# A Minibinder on the Helix and Strand of BolA

The surface we are covering is a patch of BolA where a helix lies beside the edge of a strand, with loops at the border. BolA, here from Gammaproteobacteria, is a transcriptional regulator linked to cell shape and stress; the chain shown may be one domain of it.

Target, BolA: MTQDDMALHNQQRMETLKARLTAALSPAQLNIIDDSQHHAGHASAKGGAHFTIEITSTAFQGKTLVQQHRLVYEAAGDLMDSEIHALSIRSKAG

Our binder is a minibinder of 83 residues, built mostly from helices.

Starting binder: PSADELVERIARRFRIDELFMRFLVRRVEDETNRRDAREILREYARENGYDEDEEGAEELGDDAMDEEEYEEFLEALREVRAQ

Backbone model:
Amino acid sequence: MTQDDMALHNQQRMETLKARLTAALSPAQLNIIDDSQHHAGHASAKGGAHFTIEITSTAFQGKTLVQQHRLVYEAAGDLMDSEIHALSIRSKAG
Amino acid sequence: PSADELVERIARRFRIDELFMRFLVRRVEDETNRRDAREILREYARENGYDEDEEGAEELGDDAMDEEEYEEFLEALREVRAQ
């Protein structure tokens, strides 16, 4: 039902994203932050789902920052088409 | 589309961090010609805390984006602006 729990849906988005990043990049550190809810409380300025990803992975070794970010986007896949409005990435080789 | 929407669209198309893309777009908009990609990336590194001295900023700038990636970025930016 489209009137079902939006919080459950957003949590499922984050769980899916986490599973995809884990499978693709085997991160040593992974944290996903929902920025649209982190500061909003009940503020009117919601732009839709915005996630910040903090990720450390040996898959990033020897890669440019652009290449590291693109690996994150590839792992997210079709979530970027309809589920995620914006993405901030803090990647580290590790 | 607003400037923020434009940055979000390009960041998705080029598939990089939105803040990184916002920084790149702003710096290129101040020029009518191609810019040195290393200088742009050093400025990004300093503003985002990747580095606390010039030596580290130069190293990150050298490794953040290679020349082929920068040319790809300029082409993507040009295509989005033409719309």
């Amino acid at each position: 039902m489209t009137q079902d729990d939006m919080a459950l849906h957003n949590q499922q988005r984050m769980e899916t994203l986490k599973a995809r990043l884990t499978a693709a990049l085997s991160p040593a550190q992974l944290n996903i932050i929902d920025d649209s809810q982190h500061h909003a409380g009940h503020a009117s300025a919601k732009g839709g789902a915005h996630f910040t990803i903090e990720i450390t992975s040996t898959a990033f070794q020897g890669k440019t920052l652009v290449q590291q970010h693109r690996l994150v986007y590839e792992a997210a896949g079709d979530l970027m088409d309809s589920e995620i409005h914006a993405l901030s990435i803090r990647s580290k080789a590790g | 589309p607003s400037a923020d929407e434009l940055v979000e669209r390009i960041a998705r198309r080029f598939r990089i961090d939105e803040l990184f893309m916002r920084f790149l777009v702003r710096r290129v908009e101040d020029e009518t010609n191609r810019r040195d990609a290393r200088e742009i990336l050093r400025e990004y590194a300093r503003e985002n805390g990747y580095d606390e001295d010039e030596e580290g900023a130069e190293e990150l700038g050298d490794d953040a984006m290679d020349e082929e990636e920068y040319e790809e970025f300029l082409e993507a930016l040009r295509e989005v602006r033409a719309q």

On the target, the helix offers greasy L65 and V66, then polar or charged Q67, H69, R70, Y73 and E74. The strand offers L87, S88 and I89, and H50 sits on another strand nearby. The binder approaches with helix 1, the loop after it, the start of helix 2, and helices 4 and 5. All structures and outcomes here are computed, not measured, so real binding could turn out differently.

Each variant is compared with the incumbent, the best design so far.

1. The first mutation is F14Y, near the end of binder helix 1. F14 packs against target V66 and R70, and its backbone hydrogen-bonds to R70. With tyrosine, the design is more likely to bind, by the model, and becomes the incumbent. Y14 keeps the backbone bond and the packing on R70, though the contact with V66 drops out, as does packing between binder A64 and target L65. Perhaps a ring with a polar hydroxyl simply suits this mixed, partly charged spot better than a purely greasy one.

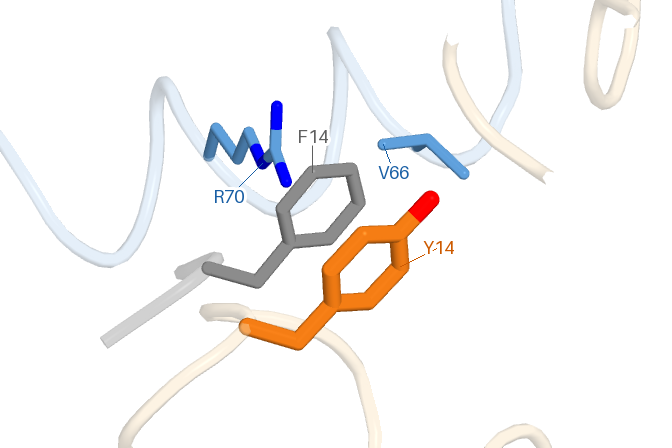
Close-up of F14Y near target V66 and R70, with the old side chain gray, the new one orange and the target's residues blue. These views use one predicted model apiece and draw its polar contacts as dashes; the text goes by what most predictions agree on, which may be fewer bonds.

2. Next is R15V, in the loop after helix 1. R15 lies against target Y73 and forms a salt bridge with E74, although R70, another positive charge, is also close by. The model rates this variant less likely to bind, and the incumbent stays. No reliable placement emerges for V15, so there are no new contacts to read. A likely reason is that valine has no charge to offer E74.

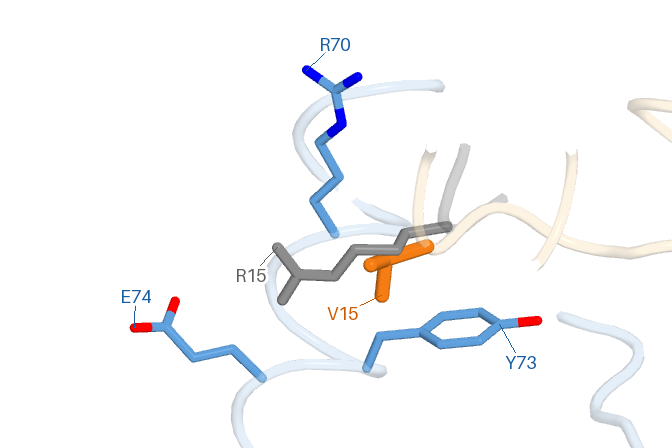
Close-up of R15V, with target R70, Y73 and E74.

3. Two residues along is D17L. D17 is busy: its backbone bonds to H69, its side chain bonds to the backbone of I89, and it packs on H69, S88 and I89. Predicted affinity is much lower with leucine, and we keep the incumbent. The model does not settle on a position for L17. Leucine's side chain cannot hydrogen-bond, which probably costs the link to I89.

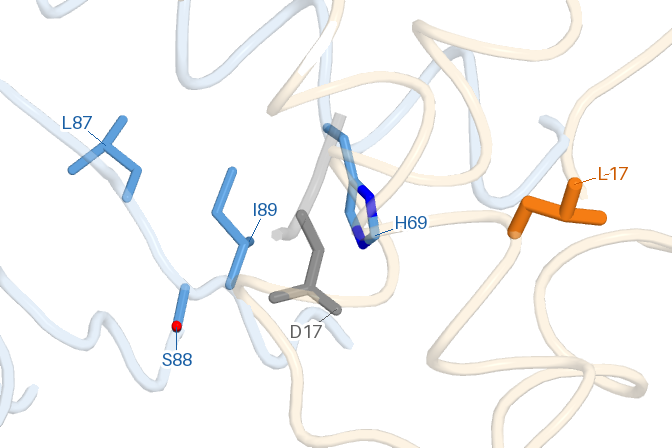
Close-up of D17L laid onto the earlier design's pose, with target H69, L87, S88 and I89.

4. Now A11F, in helix 1. A11 is small and makes only marginal contact with target Y73. The mutation is predicted to diminish binding strongly, so the incumbent holds. F11 has no trustworthy placement. The natural suspicion is size: a large ring may not fit where a methyl group did.

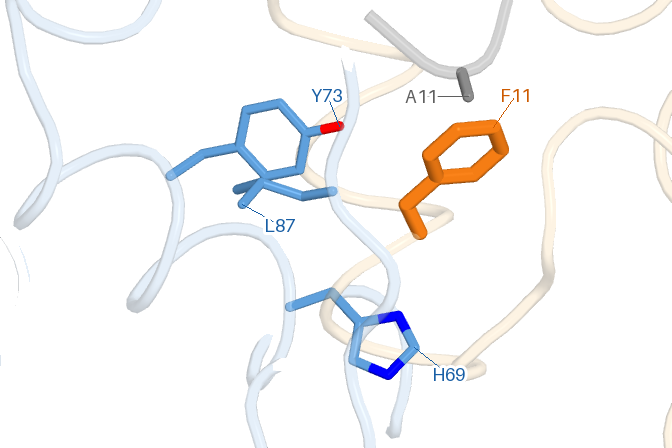
Close-up of A11F laid onto the earlier design's pose, with target H69, Y73 and L87.

5. E18V sits at the start of helix 2. E18 hydrogen-bonds to target H50, while its backbone pairs with the backbone of L87. This variant is predicted to boost binding, and it takes over as the incumbent. V18 keeps the backbone pairing and now packs on L87; elsewhere, binder R12 packs on M80. The bond to H50 is gone, but greasy valine against greasy leucine plausibly makes up for it.

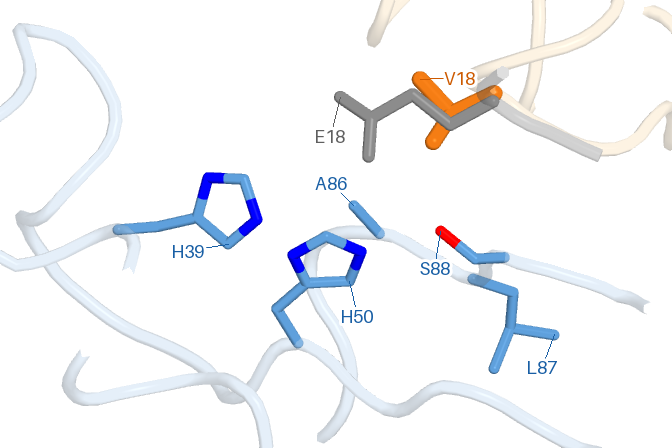
Close-up of E18V, with target H39, H50, A86, L87 and S88.

6. Y50H moves us to a binder loop, where Y50 packs on target R90. With histidine, the design is far less likely to bind, by the model, and the incumbent is unchanged. H50 of the binder, not to be confused with the target's own H50, has no dependable pose. Histidine's ring is smaller and more polar, so it may cover less of the surface.

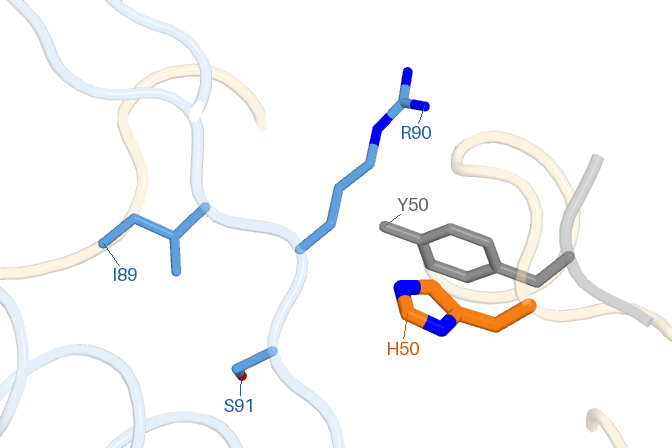
Close-up of Y50H, with target I89, R90 and S91.

7. F20H is in helix 2, where F20 packs on target L65. Predicted affinity falls sharply, and the incumbent remains. The new histidine cannot be placed with confidence. A polar ring is probably a poor partner for a leucine.

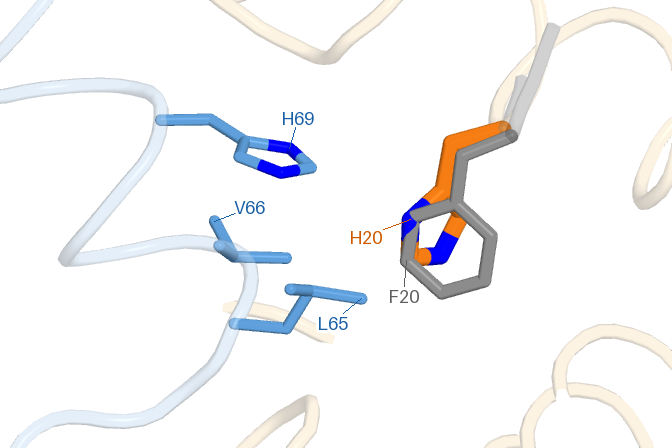
Close-up of F20H, with target L65, V66 and H69.

8. Here three mutations come together: D63L/A64G/E69R. In helix 4, D63 only grazes T64 and L65, while the backbone of A64 pairs with those of L65 and V66. In helix 5, E69 hydrogen-bonds to T64 and Q67 and packs on V66. The combination is predicted to diminish binding severely, and the incumbent stands. None of the three new residues has a reliable position, and we cannot divide the blame among them. One plausible contributor is E69R, which swaps a negative charge for a positive one on a side of the target that already carries R70.

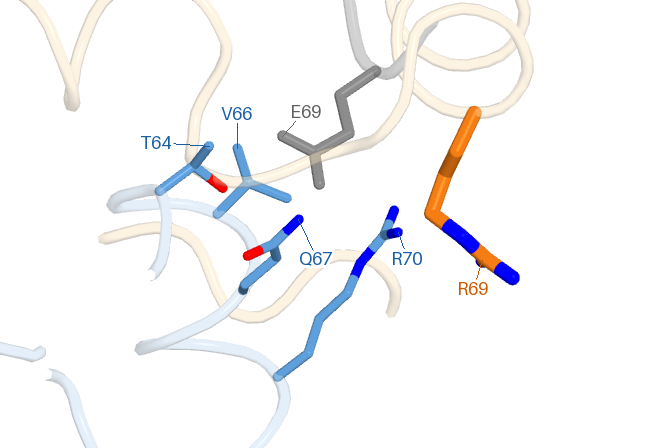
Close-up of E69R laid onto the earlier design's pose, with target T64, V66, Q67 and R70.

9. Back to position 11 with A11G, which trims the alanine that lightly touches Y73. The model finds this variant much less likely to bind, so the incumbent survives. G11 has no settled pose either. Glycine makes a helix more flexible, which may matter here; together with A11F, this suggests that both a larger and a smaller residue are poorly tolerated.

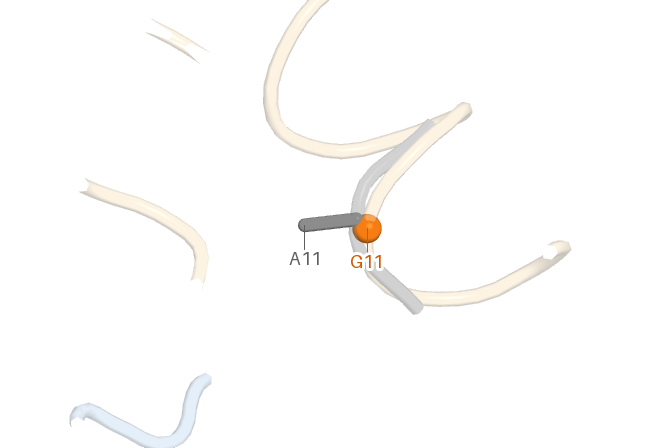
Close-up of A11G in helix 1, with no target residue close enough to be drawn.

10. V18E/F20L/E31P returns glutamate to position 18 and adds two other mutations. V18 pairs with and packs on L87, F20 packs on L65, and E31, in a loop, has no steady target contact. Predicted affinity is lower, and the incumbent is retained. E18 keeps its backbone pairing but loses the packing on L87; L20 still packs on L65; P31 touches nothing steadily; and R12 gains a bond to the backbone of M80. Losing valine's greasy contact fits the result, and fits trial 5, but the three effects are not separated.

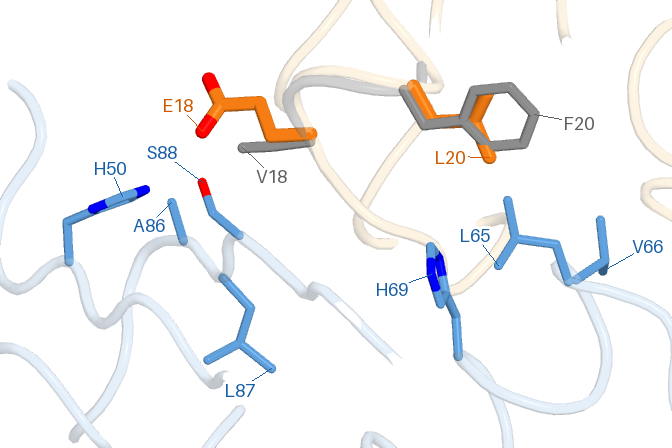
Close-up of V18E and F20L, with target H50, L65, V66, H69, A86, L87 and S88.

11. Another triple: I16N/F20S/D66E. I16 packs on V66 and its backbone bonds to Y73; F20 packs on L65; D66, in a loop, sits at the edge of T64 and Q67. By the model, the variant is far less likely to bind, and the incumbent carries on. All three new residues lack a confident placement. Two greasy side chains facing greasy target residues have become polar, a probable cause, though not one we can assign to either alone.

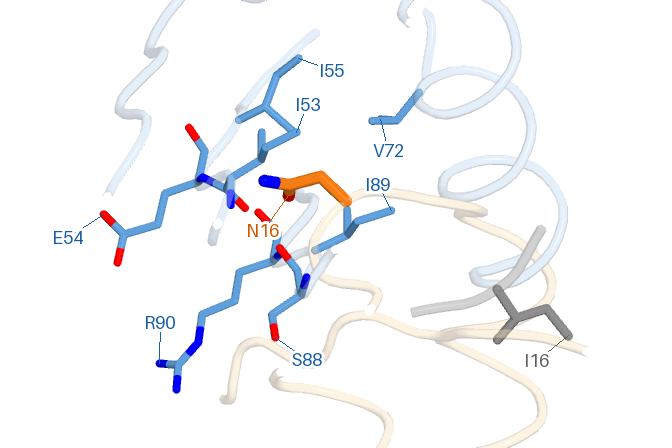
Close-up of I16N laid onto the earlier design's pose, with target I53, E54, I55, V72, S88, I89 and R90.

12. N48R is in helix 3, where N48 lies only loosely near target R90. The mutation is predicted to weaken binding greatly, leaving the incumbent in place. R48 has no firm pose. Bringing one arginine towards another invites repulsion, which is a reasonable guess at the cause.

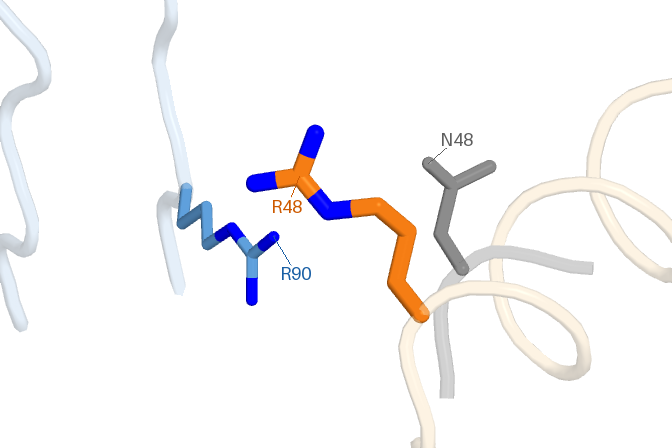
Close-up of N48R laid onto the earlier design's pose, with target R90.

13. D4E/E54D/A64L combines two small changes between acids with a larger one. D4 has no steady contact, E54 is only marginally near K92, and A64 pairs through its backbone with L65 and V66. This variant is far more likely to bind, by the model, and becomes the incumbent. L64 keeps the pairing and adds packing on L65, while E4 and D54 touch nothing steadily. Elsewhere D17 bonds to S88, V18 packs on S88 and D63 pairs with L65 through the backbone, though R12 no longer packs on M80. The greasy L64 contact is the most visible candidate, but the mutations were not tested apart.

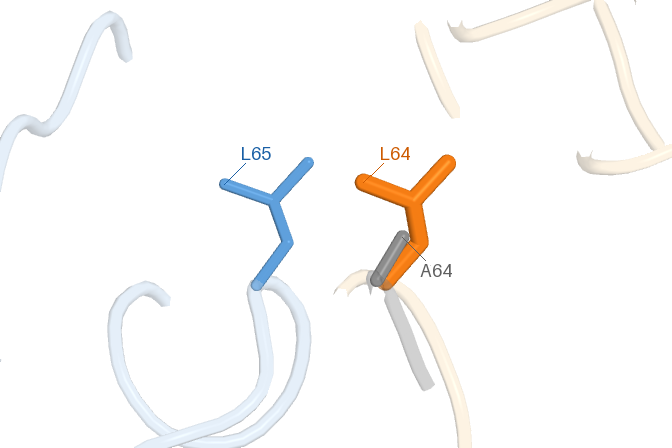
Close-up of A64L, with target L65.

14. F20L now appears alone, and F20 again packs on L65. Predicted affinity drops, and the incumbent stays put. L20 still packs on L65, but the bond from D17 to S88 disappears. Leucine is greasy but lacks the broad aromatic ring, which may be what this position misses.

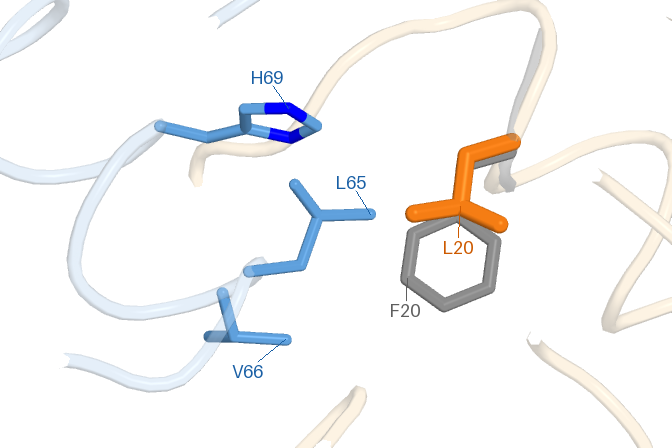
Close-up of F20L, with target L65, V66 and H69.

15. A3R lies near the start of helix 1, where A3 has no steady target contact. The variant is less likely to bind, by the model, so the incumbent persists. R3 makes no steady contact either. Around it, E8 gains packing on A86 and E69 on Q67, while Y14 loses V66 and I16 loses H69. These shifts do not clearly explain the result.

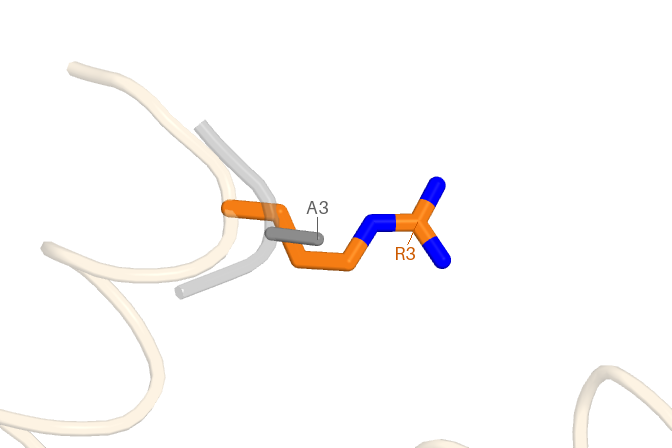
Close-up of A3R near the start of helix 1, with no target residue close enough to be drawn.

16. Y44F/E69D/E72D touches helices 3 and 5. Y44 barely reaches L65, E69 bonds to T64 and Q67 and packs on V66, and E72 forms a salt bridge with R70. Predicted affinity is much lower, and the incumbent is kept. D69 holds on to T64 and V66 and picks up a salt bridge with R70, but loses Q67; D72 is left at the fringe of R70, and F44 has no steady contact. Packing by Y14 on V66, I16 on H69 and F20 on L65 also goes, while R12 regains M80. Aspartate is shorter than glutamate, so reach may be part of the story, but the mutations came as a set.

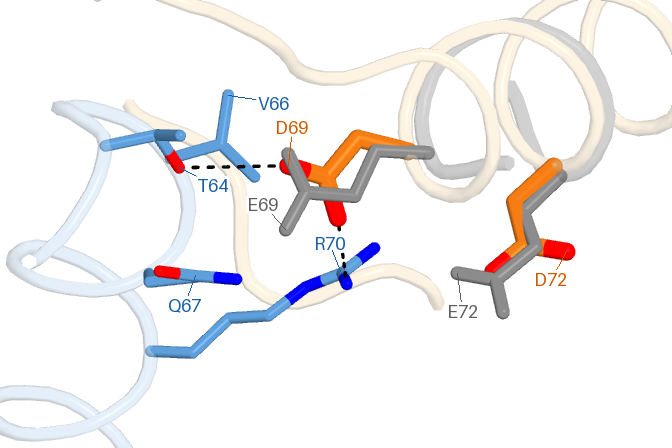
Close-up of E69D and E72D, with target T64, V66, Q67 and R70.

The overall best is therefore the variant from trial 13, which carries F14Y, E18V, D4E, E54D and A64L and is predicted to bind far better than the start.

Final binder: PSAEELVERIARRYRIDVLFMRFLVRRVEDETNRRDAREILREYARENGYDEDDEGAEELGDDLMDEEEYEEFLEALREVRAQ

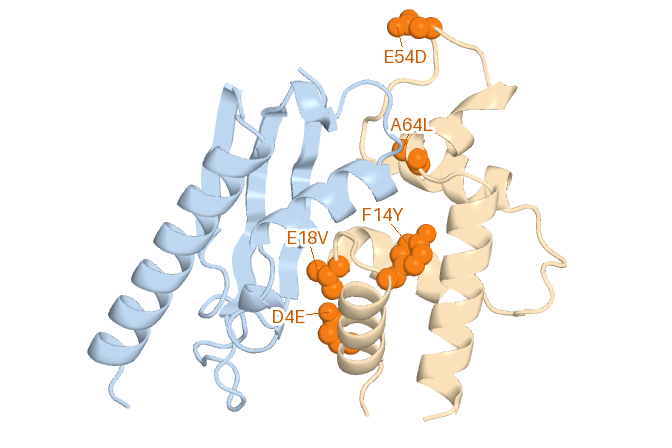
The whole final complex, with the target pale blue, the binder pale orange, and the side chains that differ from the start as orange spheres.

So what does this patch of BolA want from a binder? The predictions favor greasy side chains over L65, V66 and L87. Position 20 does best with phenylalanine: leucine is weaker, and histidine weaker still. Valine at 18 suits L87, and leucine at 64 probably helps on L65, though it arrived in company. I16 looks worth keeping greasy, with the same caution.

Around that core, polar and charged partners matter. Position 17 favors aspartate, which can bond to the strand at S88 and I89. R15 suits the neighborhood of Y73 and E74, and tyrosine at 14 is preferred beside R70. Glutamates at 69 and 72 serve T64, Q67 and R70, and the predictions give no support for shortening them together. At 50, tyrosine is favored over histidine.

What to avoid is equally specific: anything larger or smaller than alanine among the residues tried at 11, an arginine at 48 facing R90, and polar replacements for the greasy contacts. Even A3, with no steady contact, is better left alone than changed to arginine.